Client: Which surface of the target, the transcription antitermination protein NusB from Burkholderiales, does this minibinder cover?

Consultant: A mostly helical patch and the loops beside it. However believable, the structures and binding effects here are computed, and none is measured.

Client: The target sequence is: MSQKSARRRAREYALQGLYQWLLSQEESGVVNAHIRSTVGFEKADSGHFDLLLSGAINQAETLRELFGPFIDRPVTELSPVEHAILLFATYELVNCAEIPYKVVINEAVEVAKQFGGTDGFKYVNGVLDQVAAQVRPLEFRK

The starting binder is: SSEEERRRRELAEAKERAGREHMRTVKSKRGKGKLSHELLFRLNQLFFRMKEAEQMEELLRVLEEYRRQ

Predicted structure:
Amino acid sequence: MSQKSARRRAREYALQGLYQWLLSQEESGVVNAHIRSTVGFEKADSGHFDLLLSGAINQAETLRELFGPFIDRPVTELSPVEHAILLFATYELVNCAEIPYKVVINEAVEVAKQFGGTDGFKYVNGVLDQVAAQVRPLEFRK
Amino acid sequence: SSEEERRRRELAEAKERAGREHMRTVKSKRGKGKLSHELLFRLNQLFFRMKEAEQMEELLRVLEEYRRQ
Repeated sequence: MSQKSARRRAREYALQGLYQWLLSQEESGVVNAHIRSTVGFEKADSGHFDLLLSGAINQAETLRELFGPFIDRPVTELSPVEHAILLFATYELVNCAEIPYKVVINEAVEVAKQFGGTDGFKYVNGVLDQVAAQVRPLEFRK
Repeated sequence: SSEEERRRRELAEAKERAGREHMRTVKSKRGKGKLSHELLFRLNQLFFRMKEAEQMEELLRVLEEYRRQ
């Protein structure tokens, strides 16, 4: 029997927070407080959640510029789930060098499988592979 | 298994429909100055907790009704 890690839970909550932010345009602190009130949040890595949520919100335009060359439609036409995943995963690729890029991508794909639409995880995988090659060229090489 | 794969596809399709309706509802309510941030938060929680396509279709109906008000 396997248990979901506290860090994976943090990414799932970061998705939910970013989804809310994309729809509501509330300030990050308001979104943070809402997500933290969720039953079960205590099982998550709250520090990693804080990092991903505030980091992706504060750097959203820069992050969009990093993955933008690799998406097949305007960023405004991405589903909110895909958009949120691309934001936090691109943030992790750029800012969390201690996390191997393959782990970042795998975790993003798993979140996309759980919460995304039809074949969204394949789309996320393809985009993030290209981002990783660009922002982590030495690690991306085999 | 083929049954597990079918359920997963059905849920993913329902999520796509509900997500589009969620976006339409938010846009409609914001345009009318009627967007309740508390209700939006509750609807977001429901969206991420639903694990079956039938539950997601029910959420879709709730969103459609809310949008029409």

Binder Lys34 sits in a loop, with no steady target contact. Would a candidate with glutamate in place of Lys34 beat this working design?

Consultant: Probably not; they are predicted to be about even. Glutamate also makes no lasting contact, which may be why reversing the charge matters little.

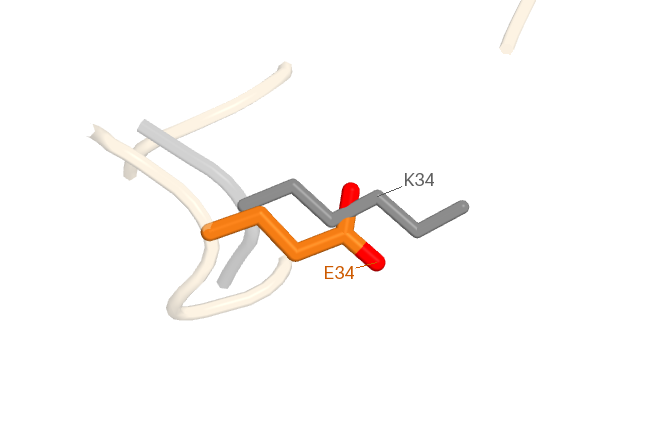
Glutamate in place of Lys34, with no target residue near enough to draw; close-ups show old side chains gray, new ones orange and target residues blue. Dashes in these pictures mark polar contacts in a single prediction; the text goes by what most predictions agree on, which may be fewer bonds.

Client: In the binder's first helix, take lysine in place of Ala12, glutamate in place of Met23, isoleucine in place of Val26 and arginine in place of Lys32. Ala12 rests on target Gly117, Met23 on Leu23 and Pro80, and Val26 on Leu23; Lys32 is free. Does this undermine the working design?

Consultant: Yes, predicted binding is weaker, with no reliable placement on the target. A charge against hydrophobic Leu23 may be costly, though no mutation is isolated.

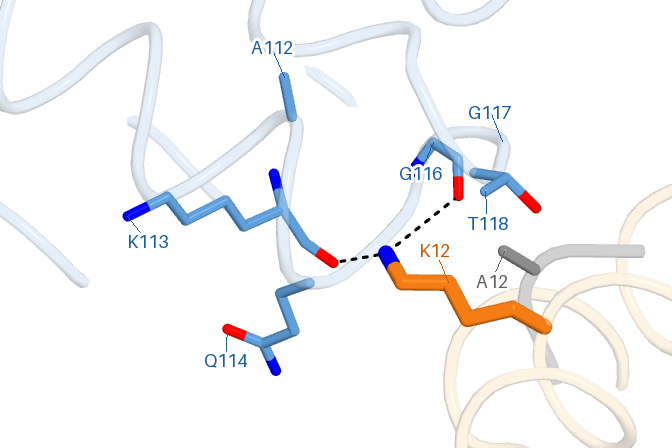
Lysine in place of Ala12, near target Gln114, Gly117 and Thr118.

Client: Consider tryptophan in place of Glu16, isoleucine in place of Met23, tryptophan in place of Val26 and lysine in place of His37. Besides the contacts of Met23 and Val26, Glu16 hydrogen-bonds to target Thr118's backbone and His37 to target Glu26. Is this a stronger binder?

Consultant: No, it is predicted to be far weaker, and its position is uncertain. Bulky rings and disrupted hydrogen bonds could both contribute.

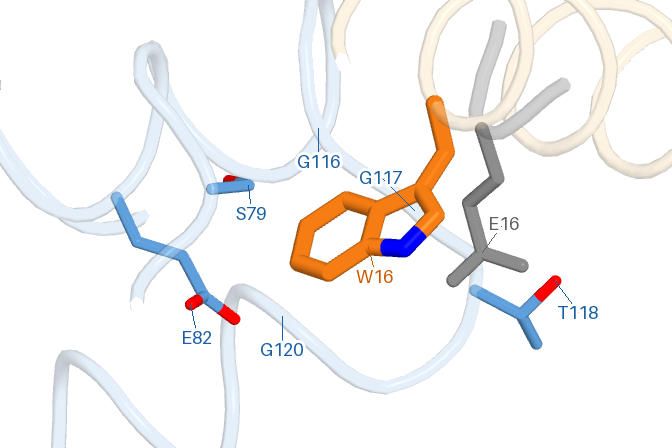
Tryptophan in place of Glu16, near target Gly117 and Thr118.

Client: Tyr66, in the binder's third helix, has no steady target contact. Sort histidine in place of Tyr66: stronger, weaker or unchanged?

Consultant: Weaker, by prediction, with no dependable docking. Contacts don't explain it; perhaps tyrosine supports the binder's own fold.

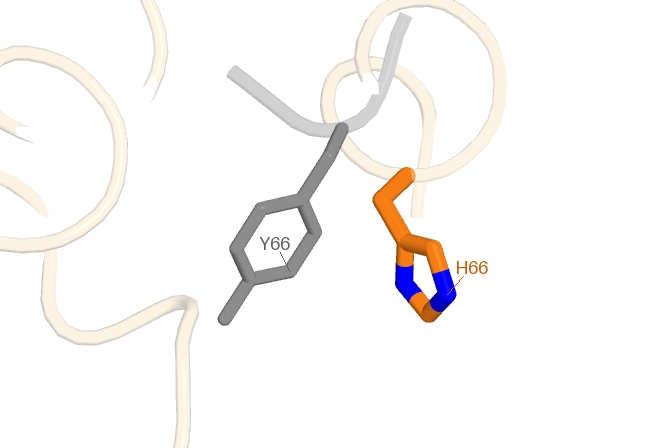
Histidine in place of Tyr66, with no target residue close enough to show.

Client: Glu38, in the second helix, grazes target His34. Will the target be bound less tightly with lysine in place of Glu38?

Consultant: No, about equally tightly in the prediction. Lysine makes no steady contact, so that light touch seems dispensable.

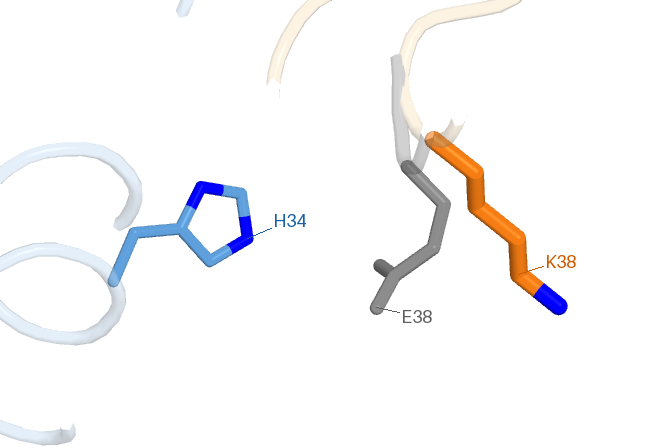
Lysine in place of Glu38, beside target His34.

Client: Take alanine in place of Glu13, glutamate in place of Lys15, glutamine in place of Glu16 and threonine in place of Met23. Glu13 brushes target Thr118, Lys15 bonds to Gln114's backbone and lies against Phe115, and Glu16 and Met23 sit as before. What's the likely effect?

Consultant: A large predicted loss, with no trustworthy binding position. Disturbing several first-helix contacts together may be too much.

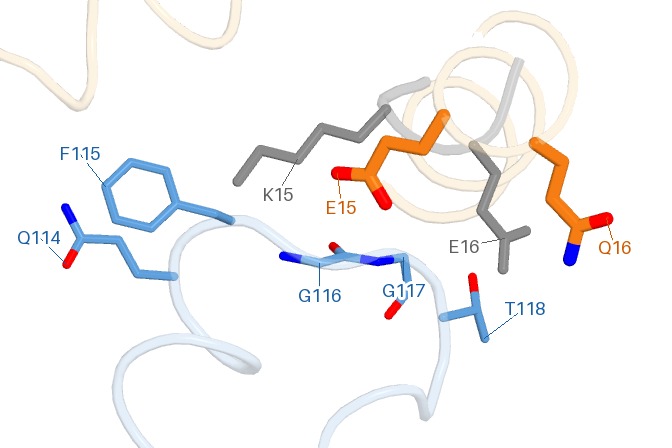
Glutamate in place of Lys15 and glutamine in place of Glu16, overlaid on the earlier pose near target Gln114 to Thr118.

Client: Gln45, in the second helix, just reaches target Thr38. Would phenylalanine in place of Gln45 beat the working design?

Consultant: Probably not; it is predicted to fall far short, without a convincing fit. Despite its light contact, this position may need glutamine's flexible, polar side chain.

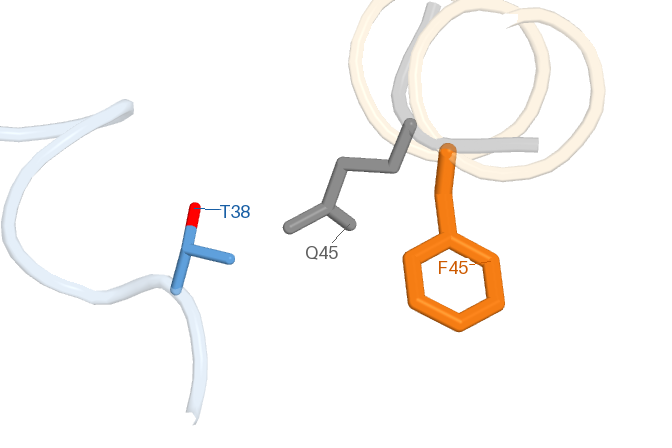
Phenylalanine in place of Gln45, beside target Thr38.

Client: Binder Arg30 hydrogen-bonds to target Leu23's backbone. Does aspartate in place of Arg30 undermine binding?

Consultant: Yes, according to the prediction, and the docking becomes uncertain. Aspartate is short and cannot donate a hydrogen bond to a backbone carbonyl, which plausibly explains it.

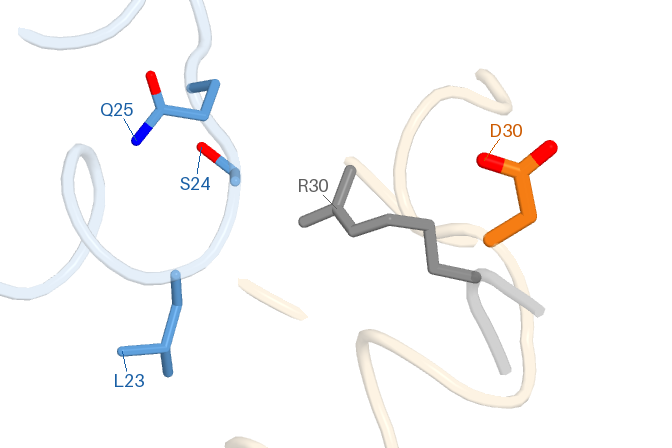
Aspartate in place of Arg30, near target Leu23, Ser24 and Gln25.

Client: Consider alanine in place of Glu13, arginine in place of Lys27, glutamate in place of Lys34 and isoleucine in place of Val62. Only Glu13 touches the target, lightly, at Thr118. Is this a stronger binder?

Consultant: Yes, it is predicted to be stronger, and becomes the working design with all four mutations. Ala13 still brushes Thr118 and the others stay clear. Binder Arg30 gains packing on target Ser24 and Phe41 on Ile35, while binder His22 leaves Leu23. The effect looks indirect, and no single mutation can take credit.

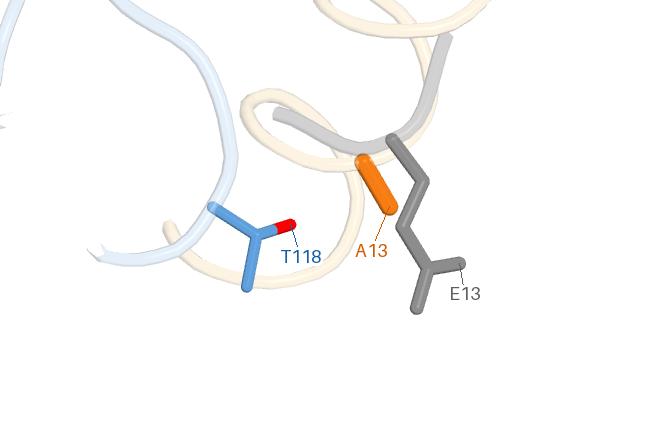
Alanine in place of Glu13, beside target Thr118.

Client: Take proline in place of Ala12, tyrosine in place of Arg30, aspartate in place of Glu38 and valine in place of Gln45. The old residues meet target Gly117, the Leu23 and Ser24 backbone, His34 and Thr38, respectively. Stronger, weaker or unchanged?

Consultant: Far weaker, as modelled, with no clear placement. Proline may distort the helix, and both Arg30 and Gln45 are lost.

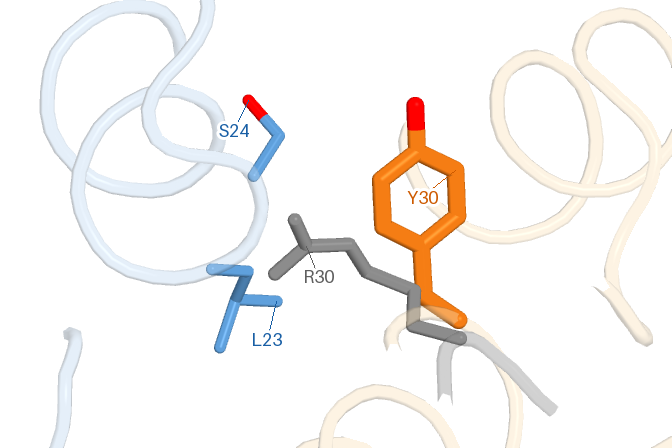
Tyrosine in place of Arg30, overlaid on the earlier pose near target Leu23 and Ser24.

Client: With tyrosine in place of Gln45, which still grazes target Thr38, will binding be less tight?

Consultant: Yes, much less tight by prediction, and no reliable fit emerges. Adding a hydroxyl doesn't rescue the ring, suggesting that shape matters as well as polarity.

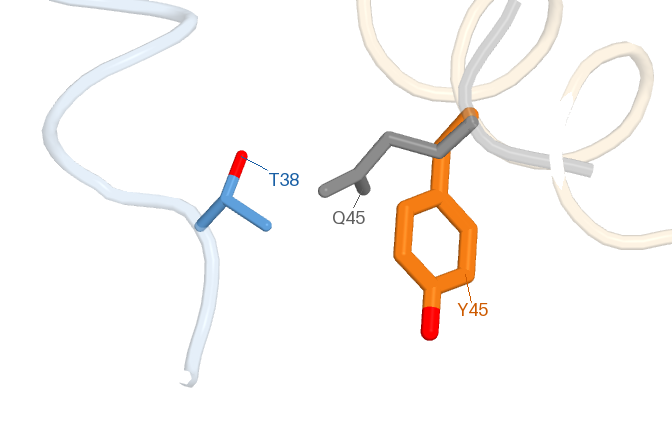
Tyrosine in place of Gln45, beside target Thr38.

Client: Gln55 lies in a binder loop, without steady target contact. What's the likely effect of aspartate in place of Gln55?

Consultant: A large predicted gain, so it joins the working design. Asp55 makes no steady contact either, but binder Lys51 now hydrogen-bonds to target Gln114 and Gly116's backbone and lies against Phe115. Binder Ala12 and Lys15 release that region. Aspartate may reshape the loop and so reposition the end of the second helix.

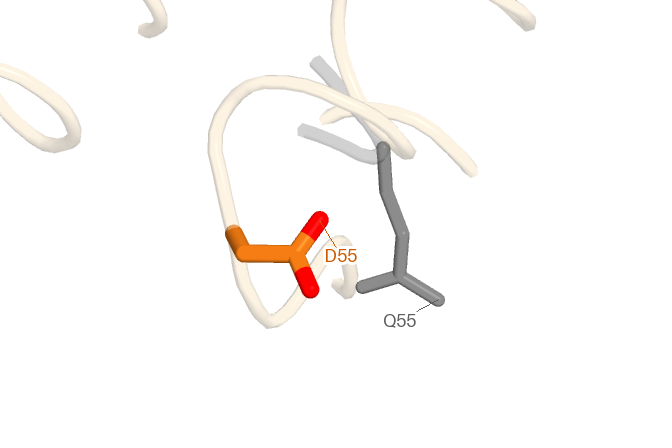
Aspartate in place of Gln55, with the old binder overlaid on the new pose and no target residue near enough to draw.

Client: Consider tyrosine in place of Phe41, tryptophan in place of Gln45, leucine in place of Phe47 and threonine in place of Lys51. Phe41 rests on target His34 and Ile35, Gln45 now hydrogen-bonds to Thr38, Phe47 covers Tyr19 and Val81, and Lys51 holds Gln114 to Gly116. Would this beat the working design?

Consultant: Probably not; it is predicted to fall far short, with its placement unresolved. Another ring at 45 is suspect, as is shortening Lys51.

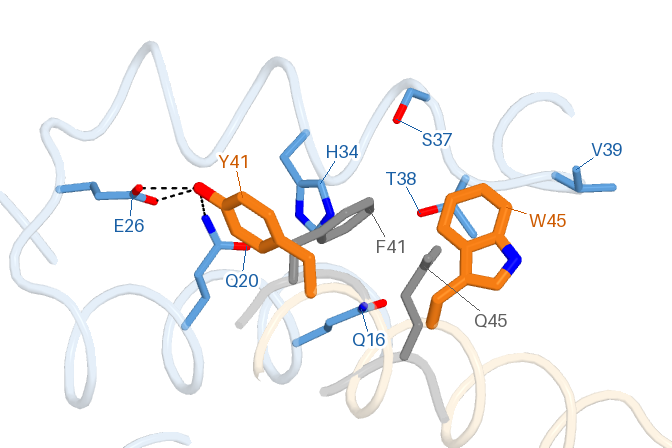
Tyrosine in place of Phe41 and tryptophan in place of Gln45, near target His34 and Thr38.

Client: Take glutamine in place of Arg30, lysine in place of Gln45, histidine in place of Phe48 and tyrosine in place of Glu52. Arg30 and Gln45 bond to target Leu23 and Thr38. Phe48 nestles among Leu15, Gln16, Tyr19 and Phe115, and Glu52 touches Phe115 near the like-charged Glu12. Does this undermine binding?

Consultant: Yes, severely in the prediction, leaving no credible docking. Polar histidine may suit that largely hydrophobic site poorly, but any of these mutations could contribute.

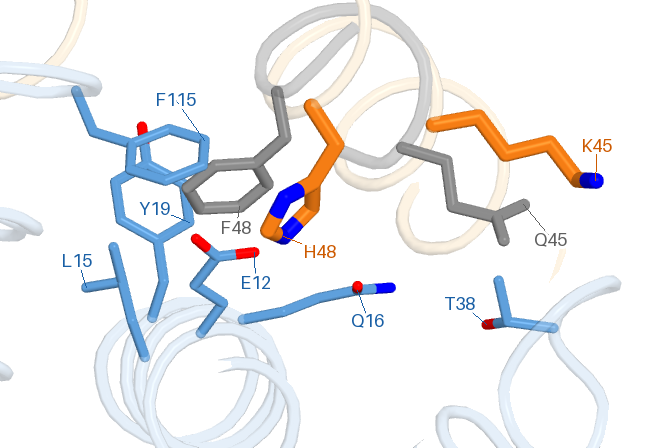
Histidine in place of Phe48 and lysine in place of Gln45, near target Leu15, Tyr19, Thr38 and Phe115.

Client: Binder Phe47 covers target Tyr19 and Val81. Does methionine in place of Phe47 make a stronger binder?

Consultant: No, a roughly equivalent one by prediction, so Phe47 stays. Methionine keeps Tyr19 but not Val81, and binder Lys51 loses its bond to Gly116. Flexible hydrophobic cover on Tyr19 seems sufficient.

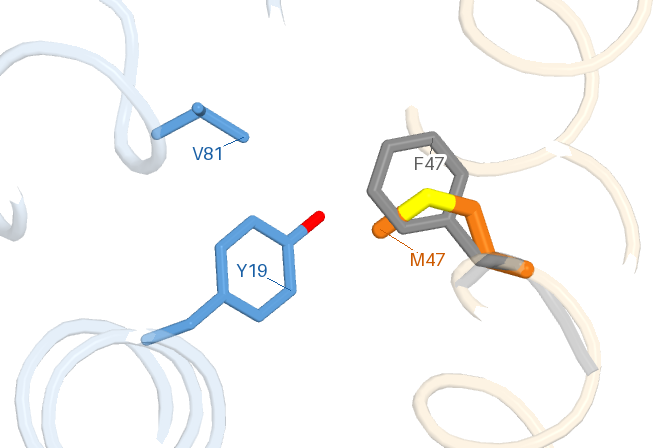
Methionine in place of Phe47, near target Tyr19 and Val81.

Client: Consider isoleucine in place of Phe41, alanine in place of Asn44, asparagine in place of Gln45 and arginine in place of Glu52. The old residues meet target His34 and Ile35, Tyr19, Thr38 and Phe115, respectively. Stronger, weaker or unchanged?

Consultant: Far weaker, as computed, and the binder shifts. Ile41 meets target Gln20 and His34, and Ala44 keeps Tyr19, but Asn45 and Arg52 make no steady contact. Binder Lys15 takes over Gln114 and Phe115 from Lys51, and His22 packs against Tyr19. Shorter side chains may seat the second helix poorly.

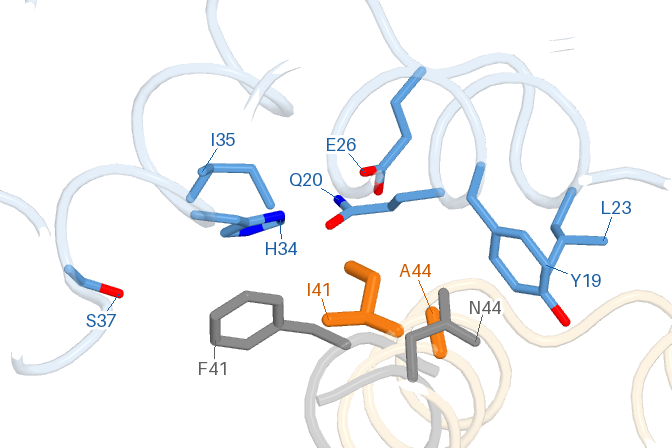
Isoleucine in place of Phe41 and alanine in place of Asn44, near target Tyr19, Gln20 and His34.

Client: Take tyrosine in place of His22, asparagine in place of His37, isoleucine in place of Glu38 and isoleucine in place of Phe47. The histidines hydrogen-bond to target Tyr19 and Glu26, respectively; Glu38 grazes His34, and Phe47 covers Tyr19 and Val81. Will binding be less tight?

Consultant: Yes, far less tight in the prediction, with no dependable placement. Losing the histidines' bonds is a plausible cause, though untested alone.

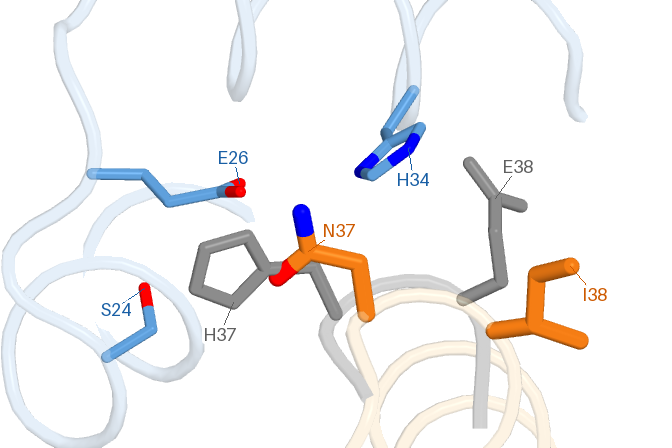
Asparagine in place of His37 and isoleucine in place of Glu38, overlaid on the earlier pose near target Ser24, Glu26 and His34.

Client: Which design comes out best?

Consultant: The one carrying Ala13, Arg27, Glu34, Asp55 and Ile62, predicted to bind far better than the start, with a confidently modelled interface: SSEEERRRRELAAAKERAGREHMRTVRSKRGKGELSHELLFRLNQLFFRMKEAEDMEELLRILEEYRRQ

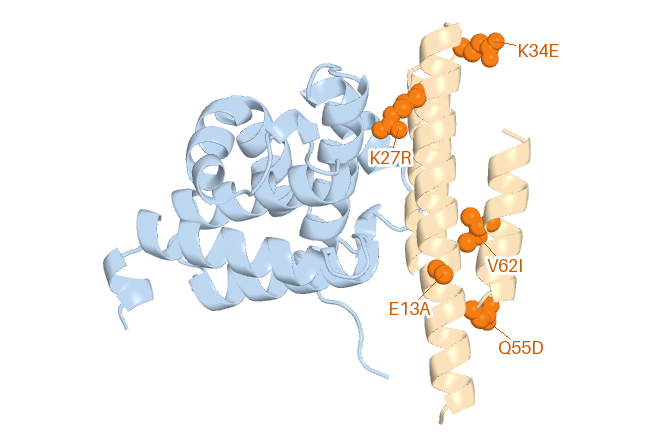
The final complex, with the target pale blue, the binder pale orange and side chains that differ from the start as orange spheres.

Client: What does this target want from a binder?

Consultant: The predictions favor a hydrophobic face on the second helix: Leu40 on target Leu23 and Ser24, Phe41 on His34 and Ile35, Phe48 between Leu15, Tyr19 and Phe115, and phenylalanine or methionine at 47 on Tyr19. Around it they favor hydrogen bonds from binder Glu16 to Thr118, His22 to Tyr19, Arg30 to Leu23, His37 to Glu26, Gln45 to Thr38, and Lys51 to Gln114 and Gly116, though many of these positions are never varied alone. Away from the interface, they favor aspartate at binder position 55. They disfavor aromatic rings at 45, aspartate at 30, histidine at 66, and replacing several interface residues at once.